Mutations in a minibinder directed at FliW

A phenylalanine on a β-strand, with leucine, valine and arginine residues nearby, marked the chosen site on the flagellar assembly protein FliW from Gryllotalpicola. A 93-residue minibinder was set against this surface. All structures and binding outcomes reported here were predicted from models of the complex, and none was measured.

Target sequence: MSATVELIAPLAGIPGTSYVIDEVDAGLFTLRSLSEPLRLFVVEGASLPTYQPELDDAQIAALGLTEPDDAELYVVVNPADGTPTLNLLAPIIVNRHSRRGAQLVLDASRWPLRASLDELLAS

Starting binder sequence: MAKKKKSKKSSKKGKERYEIELSFDFMEEIFKEVKKNKDEIKKMSEDELEDYVIKRAKEVKKKYAKSGLGKFDPSSHNLVFLMALIRFILNRN

Binder helix 2 lay along the target strands bearing F41 and R39. Binder helix 4 also met F41 and extended from the target's P79–P84 loop to its helical residues S47, L117 and L121. Each variant was built on the best design so far, termed the baseline, and compared with it. Mutations always refer to the binder. Both chains began with a D25, so chain identity matters throughout.

(1) E28→L was predicted to boost binding. The glutamate in helix 2 had formed a salt bridge with target R39, whereas the leucine lay against target F41. Burying more of that aromatic ring was probably worth more than the ion pair, particularly as binder D25 still paired with the arginine. This variant became the baseline.

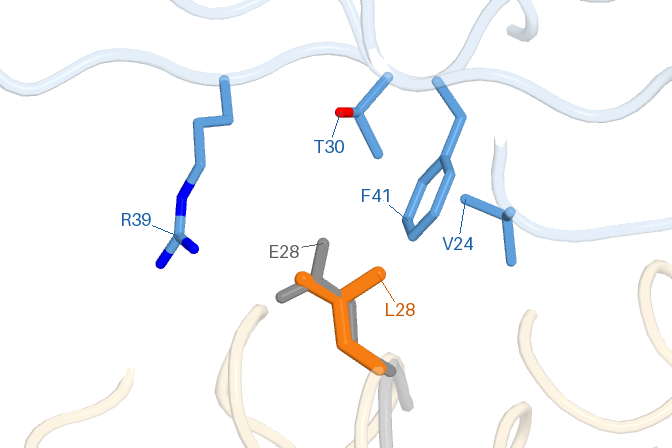
E28→L with target V24, T30, R39 and F41, showing the old side chain in gray, the new one in orange and target residues in blue. In every panel, a dashed line is a polar contact in that particular model; the discussion ignores those that don't recur across predictions.

(2) Engineered into the baseline, A84→M loosened predicted binding. The alanine in helix 4 had touched only target P84, and the methionine reached target L117 and D118 as well. The added contact brought no benefit, possibly because a long side chain crowded the place where the helix approached the target. Alanine was retained.

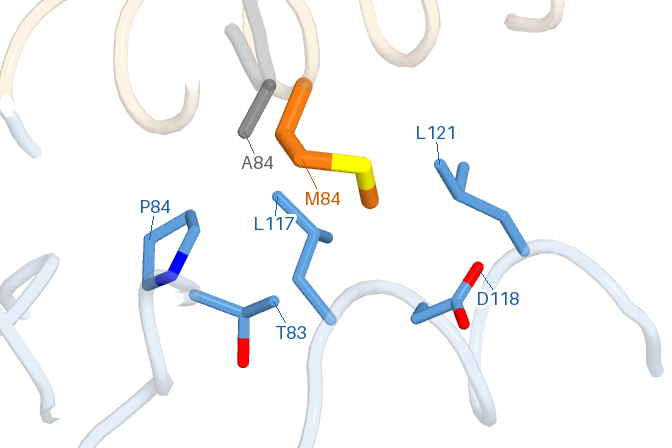
A84→M with target T83, P84, L117, D118 and L121.

(3) For this binder, N91→K was essentially neutral in the predictions. Near the end of helix 4, the asparagine had grazed target L121. The lysine instead formed a hydrogen bond to the backbone of target A26, and binder N93 gained contact with target A122. Such peripheral interactions compete with water and may have added little. The baseline stood.

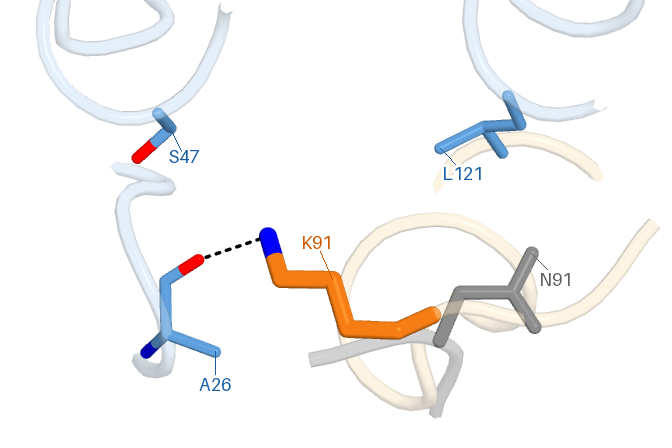
N91→K with target A26, S47 and L121.

(4) Against the baseline, D25→F, L85→I and I89→F were predicted to make a far poorer binder. Binder position 25 lost its salt bridge to target R39 and found no lasting partner. In helix 4, I85 exchanged target F41 for V77, while F89 exchanged target D25 for G27 and V43. Despite some new contacts along helix 2, binder F31 left target F41 and binder K38 lost its salt bridge to target D25. The loss of both ion pairs and of cover over F41 plausibly explained the result, and the set was dropped.

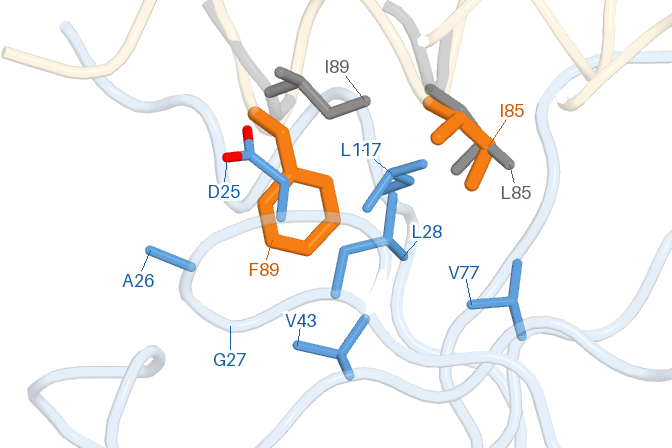
I89→F and L85→I with target D25, A26, G27, L28, V43, V77 and L117.

(5) Swapped into the baseline, A84→F, L85→I and R92→V severely impaired predicted binding. The original helix 4 residues had met target P84, target L28 and F41, and target A26 and S47, respectively. The variant could not be placed reliably on the target and was discarded. Crowding at position 84 would agree with variant 2, but that mutation was not isolated here.

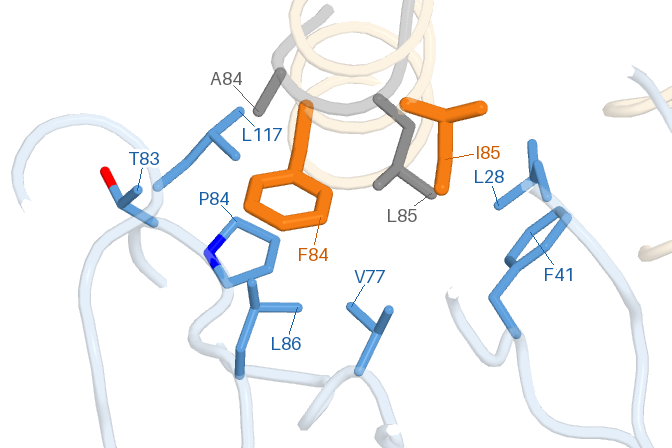
A84→F and L85→I with target L28, F41, V77, T83, P84, L86 and L117.

(6) R92→N left predicted binding much as it was. The arginine had rested against target A26 and S47 and hydrogen-bonded to the S47 backbone. The asparagine kept the A26 contact and formed hydrogen bonds with the A26 backbone and with S47. One polar arrangement apparently substituted for another, and the baseline was unchanged.

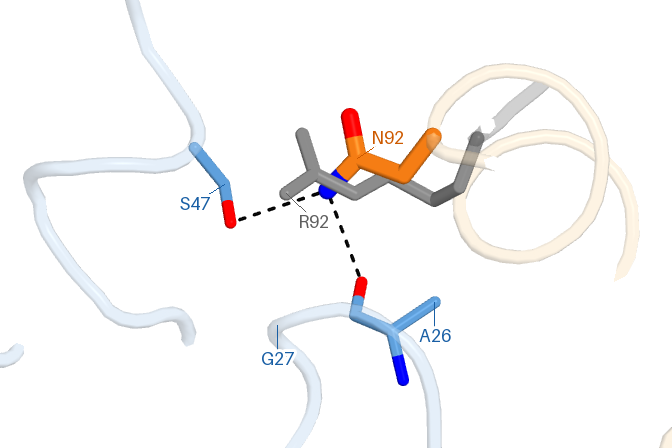
R92→N with target A26, G27 and S47.

(7) Introduced together, F81→Y, A84→V and F88→Y weakened modelled binding. In helix 4, Y81 kept the phenylalanine's contacts with target F41, V77, P79 and P84, and V84 added target L117. Y88 hydrogen-bonded to target S47 but lost target L117. The cost of burying hydroxyl groups in largely nonpolar surroundings, or the extra bulk at 84, may have outweighed the new bond. None was kept.

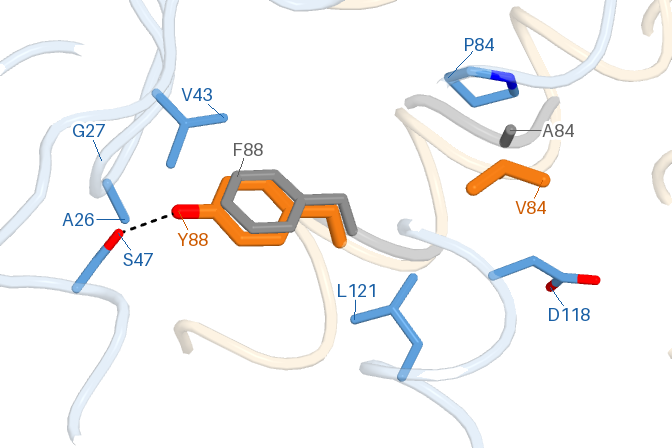
F88→Y and A84→V with target A26, G27, V43, S47, P84, D118 and L121.

(8) V80→Q made no appreciable difference to predicted binding. Both side chains touched target G82 from helix 4, although binder F81 lost contact with target P79 in the variant. Tolerance of a polar replacement suggested that position 80 was partly exposed to solvent. Valine remained in the baseline.

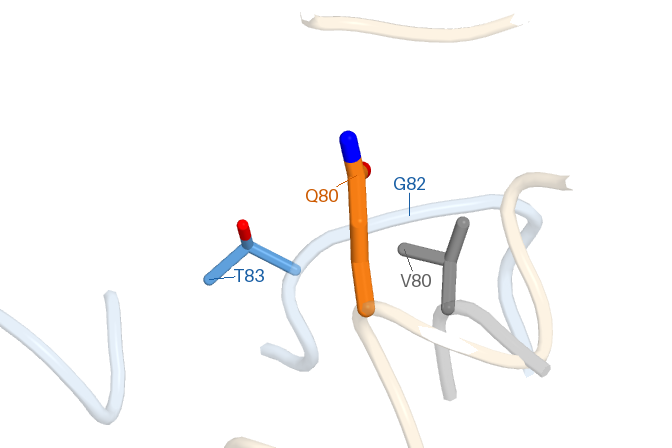
V80→Q with target G82 and T83.

(9) D25→E, F81→K and A84→L were expected to yield a much poorer binder. No dependable bound structure emerged, and the variant was rejected. Glutamate preserved the charge that had paired with target R39. Lysine, however, put a charge where the ring had met target F41, V77, P79 and P84, and leucine enlarged the residue facing P84. Either helix 4 mutation could have disturbed the fit.

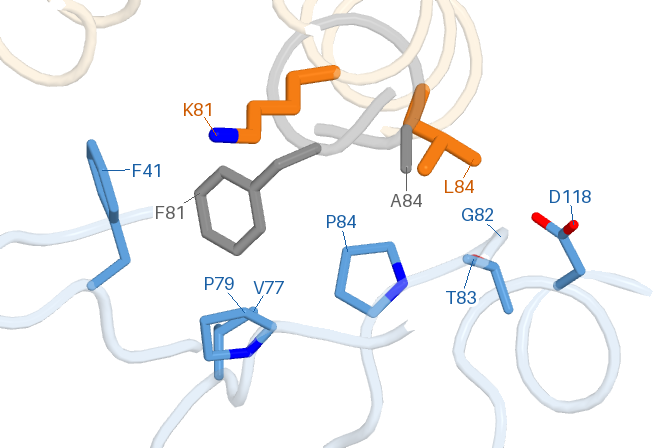
F81→K and A84→L, laid onto the earlier design's pose, with target F41, V77, P79, G82, T83, P84 and D118.

(10) The combination of F81→W, I89→N and R92→S sharply impaired predicted binding. The model was too uncertain to assign new contacts. Tryptophan may have been too large for the space between target F41 and P84, while asparagine removed a nonpolar partner for target L28. Serine also shortened the side chain that had reached target S47. The baseline was kept.

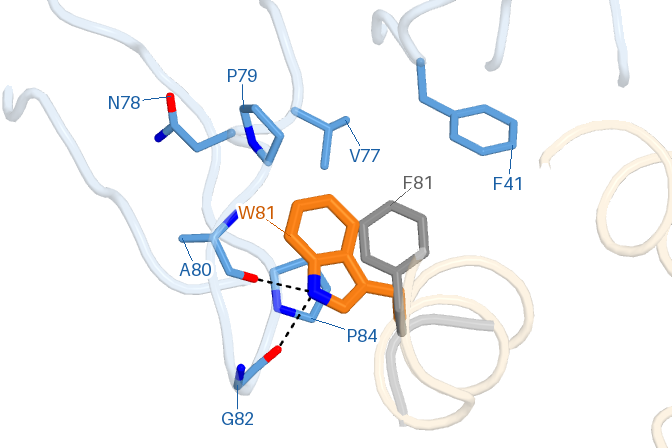
F81→W with target F41, V77, N78, P79, A80, G82 and P84.

(11) F24→R, D25→W and S76→P greatly reduced predicted binding. The complex had no well-defined arrangement, and the mutations were abandoned. In helix 2, F24 had covered target T30, R39, L40 and F41, while binder D25 had paired with R39. Bringing a positive charge near that arginine while removing its acidic partner was probably unfavorable. The loop residue S76 had only brushed target P79.

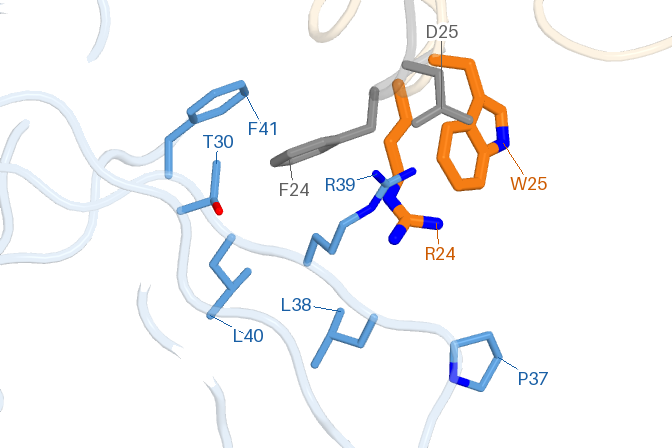
F24→R and D25→W, laid onto the earlier design's pose, with target T30, P37, L38, R39, L40 and F41.

(12) Engineered into the baseline, F24→H, F88→Y and I89→L loosened modelled binding substantially. H24 lost target L40, and Y88 lost target G27, L28 and S47, while L89 kept the isoleucine's partners. Binder L28 gained target V24, but binder L85 left target L28 and the bridge from binder K38 to target D25 disappeared. The more polar rings may have seated less well, leaving target L28 poorly covered. The set was not adopted.

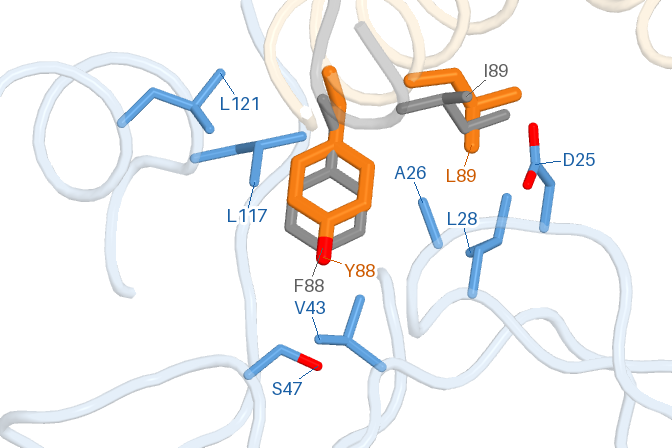
F88→Y and I89→L with target D25, A26, L28, V43, S47, L117 and L121.

(13) In helix 2, F24→Q, L28→V and K35→A were predicted to hinder binding severely. With no trustworthy model of the complex, only the earlier contacts offered an explanation. Glutamine and valine would supply less nonpolar surface to target F41, and alanine would be unlikely to reach target D25 as the lysine had. The variant was set aside.

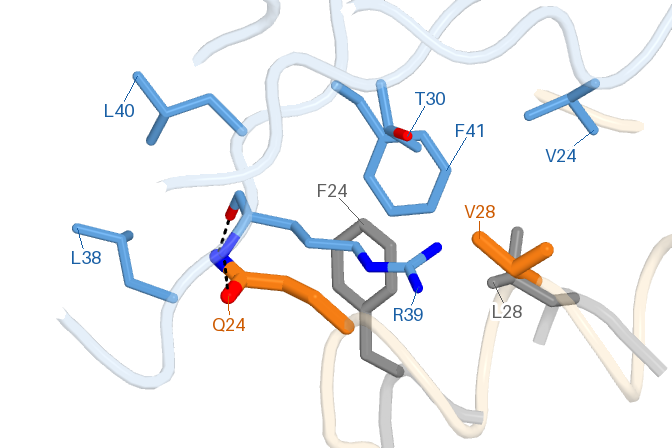
F24→Q and L28→V with target V24, T30, L38, R39, L40 and F41.

(14) Against the baseline, F81→Q, I89→L and N91→M gave a far weaker predicted binder. Q81 hydrogen-bonded to the backbone of target N78 and still touched P84, but gave up target F41, V77 and P79. L89 kept its predecessor's partners, and M91 settled against target L121. Binder H77 moved onto target F41, while binder L85 lost target L28. The new contacts probably could not replace the buried ring, and the baseline was retained.

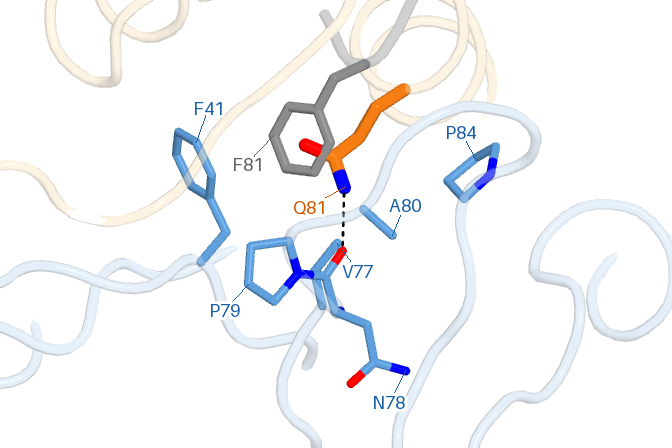
F81→Q with target F41, V77, N78, P79, A80 and P84.

(15) Swapped into helix 4, L85→F, F88→T and I89→R strongly impaired computed binding. The bound position was uncertain, and the variant was discarded. All of the original residues had touched target L28, with F88 also spanning target G27, V43, S47, L117 and L121. Threonine could hardly fill that space, and added bulk at 85 or charge at 89 may have compounded the loss.

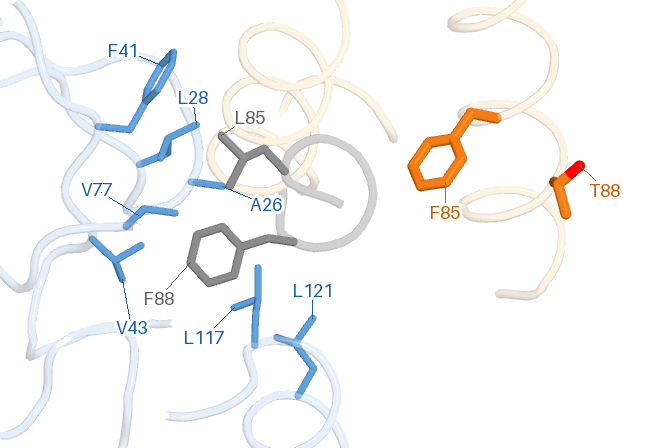
L85→F and F88→T, laid onto the earlier design's pose, with target A26, L28, F41, V43, V77, L117 and L121.

(16) F24→L, F31→E and F88→I markedly reduced predicted binding. No convincing complex was obtained, so the baseline stood. Binder F31 in helix 2 had lain against target V24, L28 and F41, a poor environment for a carboxylate. The smaller residues at 24 and 88 remained nonpolar but may have covered less of the target. The individual effects could not be separated.

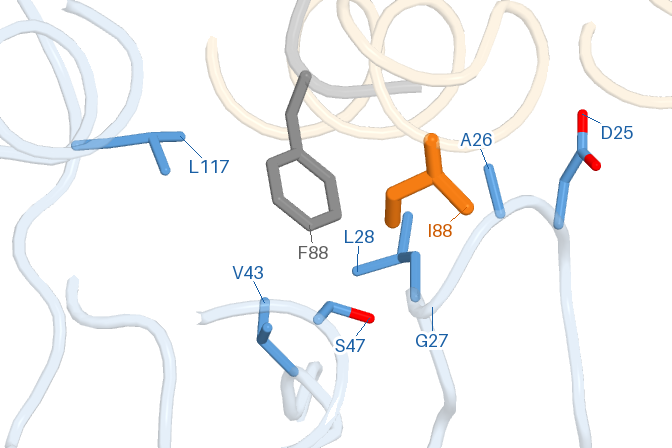
F88→I, laid onto the earlier design's pose, with target D25, A26, G27, L28, V43, S47 and L117.

(17) Together, R17→I, F72→D and I89→V tightened predicted binding. Position 17 in helix 1 and position 72 in a loop had no persistent contact with the target before or after mutation. V89 touched target D25 and L28, as the isoleucine had, and binder L85 gained target V77. The smaller valine may have let helix 4 settle, but the contacts explained little and no single mutation could be credited. All three entered the baseline.

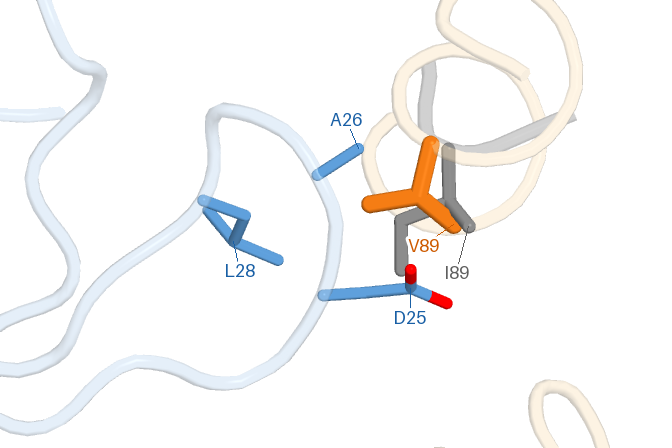
I89→V with target D25, A26 and L28.

(18) For this binder, F24→M, R92→N and N93→S were predicted to help binding. M24 retained the ring's contacts with target T30, R39, L40 and F41. N92 gave up target S47 and hydrogen-bonded to the backbone of target A26, which position 93 continued to graze. Binder N91 gained target L121, while binder F31 lost target F41. Flexible methionine may have fitted the strand surface well. R92→N alone had been neutral on an earlier baseline, but the source of the gain remained unresolved. The set was carried forward.

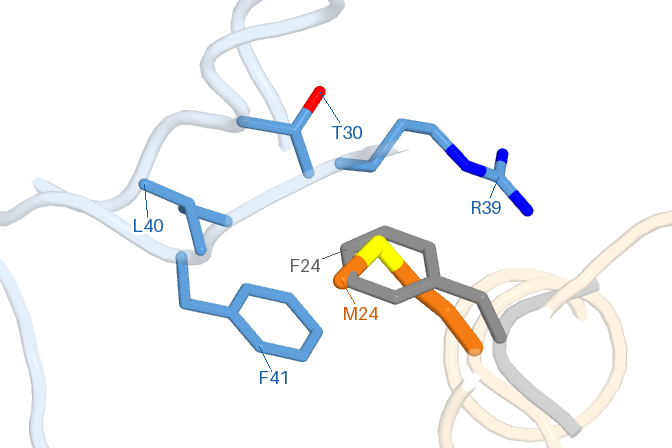
F24→M with target T30, R39, L40 and F41.

(19) Against the baseline, F31→E, F81→V and L85→F were predicted to leave a much poorer binder. The variant had no reliable placement and was rejected. It put a charge where binder F31 had met target V24 and L28, shrank the residue facing target P79 and P84, and enlarged the one facing target L28, F41 and V77. Together these changes probably spoiled the nonpolar fit of both helices.

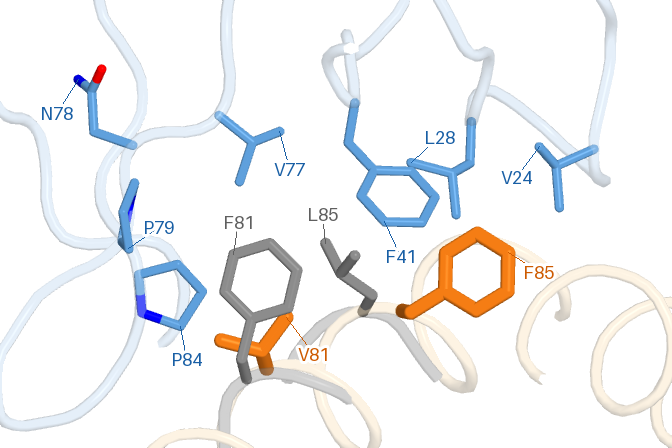
F81→V and L85→F, laid onto the earlier design's pose, with target V24, L28, F41, V77, N78, P79 and P84.

The best design overall was variant 18, which carried R17→I, F24→M, E28→L, F72→D, I89→V, R92→N and N93→S. It was predicted to bind far better than the starting design, and its interface was modelled with confidence.

Final binder sequence: MAKKKKSKKSSKKGKEIYEIELSMDFMLEIFKEVKKNKDEIKKMSEDELEDYVIKRAKEVKKKYAKSGLGKDDPSSHNLVFLMALIRFVLNNS

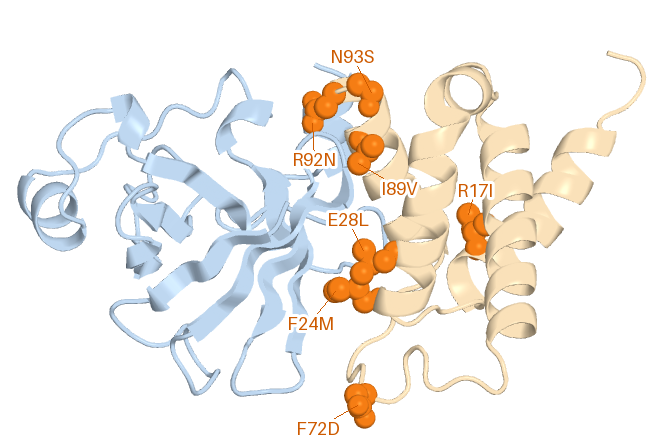
The whole final complex, with the target in pale blue, the binder in pale orange and side chains that differ from the start as orange spheres.

The predictions favored close nonpolar coverage of target F41 and L28. On binder helix 2, this came from M24, M27, L28 and F31, with leucine at 28 the only improvement traced to a single mutation. On binder helix 4, they favored phenylalanine at 81 against target F41, V77, P79 and P84, leucine at 85, and phenylalanine at 88 between target L28, V43, L117 and L121. Small side chains suited the flanking positions, with alanine at 84 and valine at 89.

Charged residues were best kept around this core. Binder D25 and D73 paired with target R39, binder K38 with target D25, and binder R87 with target D118. Binder positions 80, 91 and 92 accepted polar substitutions with little predicted effect.

The predictions argued against enlarging binder A84, removing the acid at binder position 25, placing charged or polar groups at 24 or 31, and replacing F81, L85 or F88, although most of this evidence came from combined mutations. Extra contacts or hydrogen bonds were not enough on their own, and the favored designs were those that kept a snug hydrophobic core with salt bridges at its rim.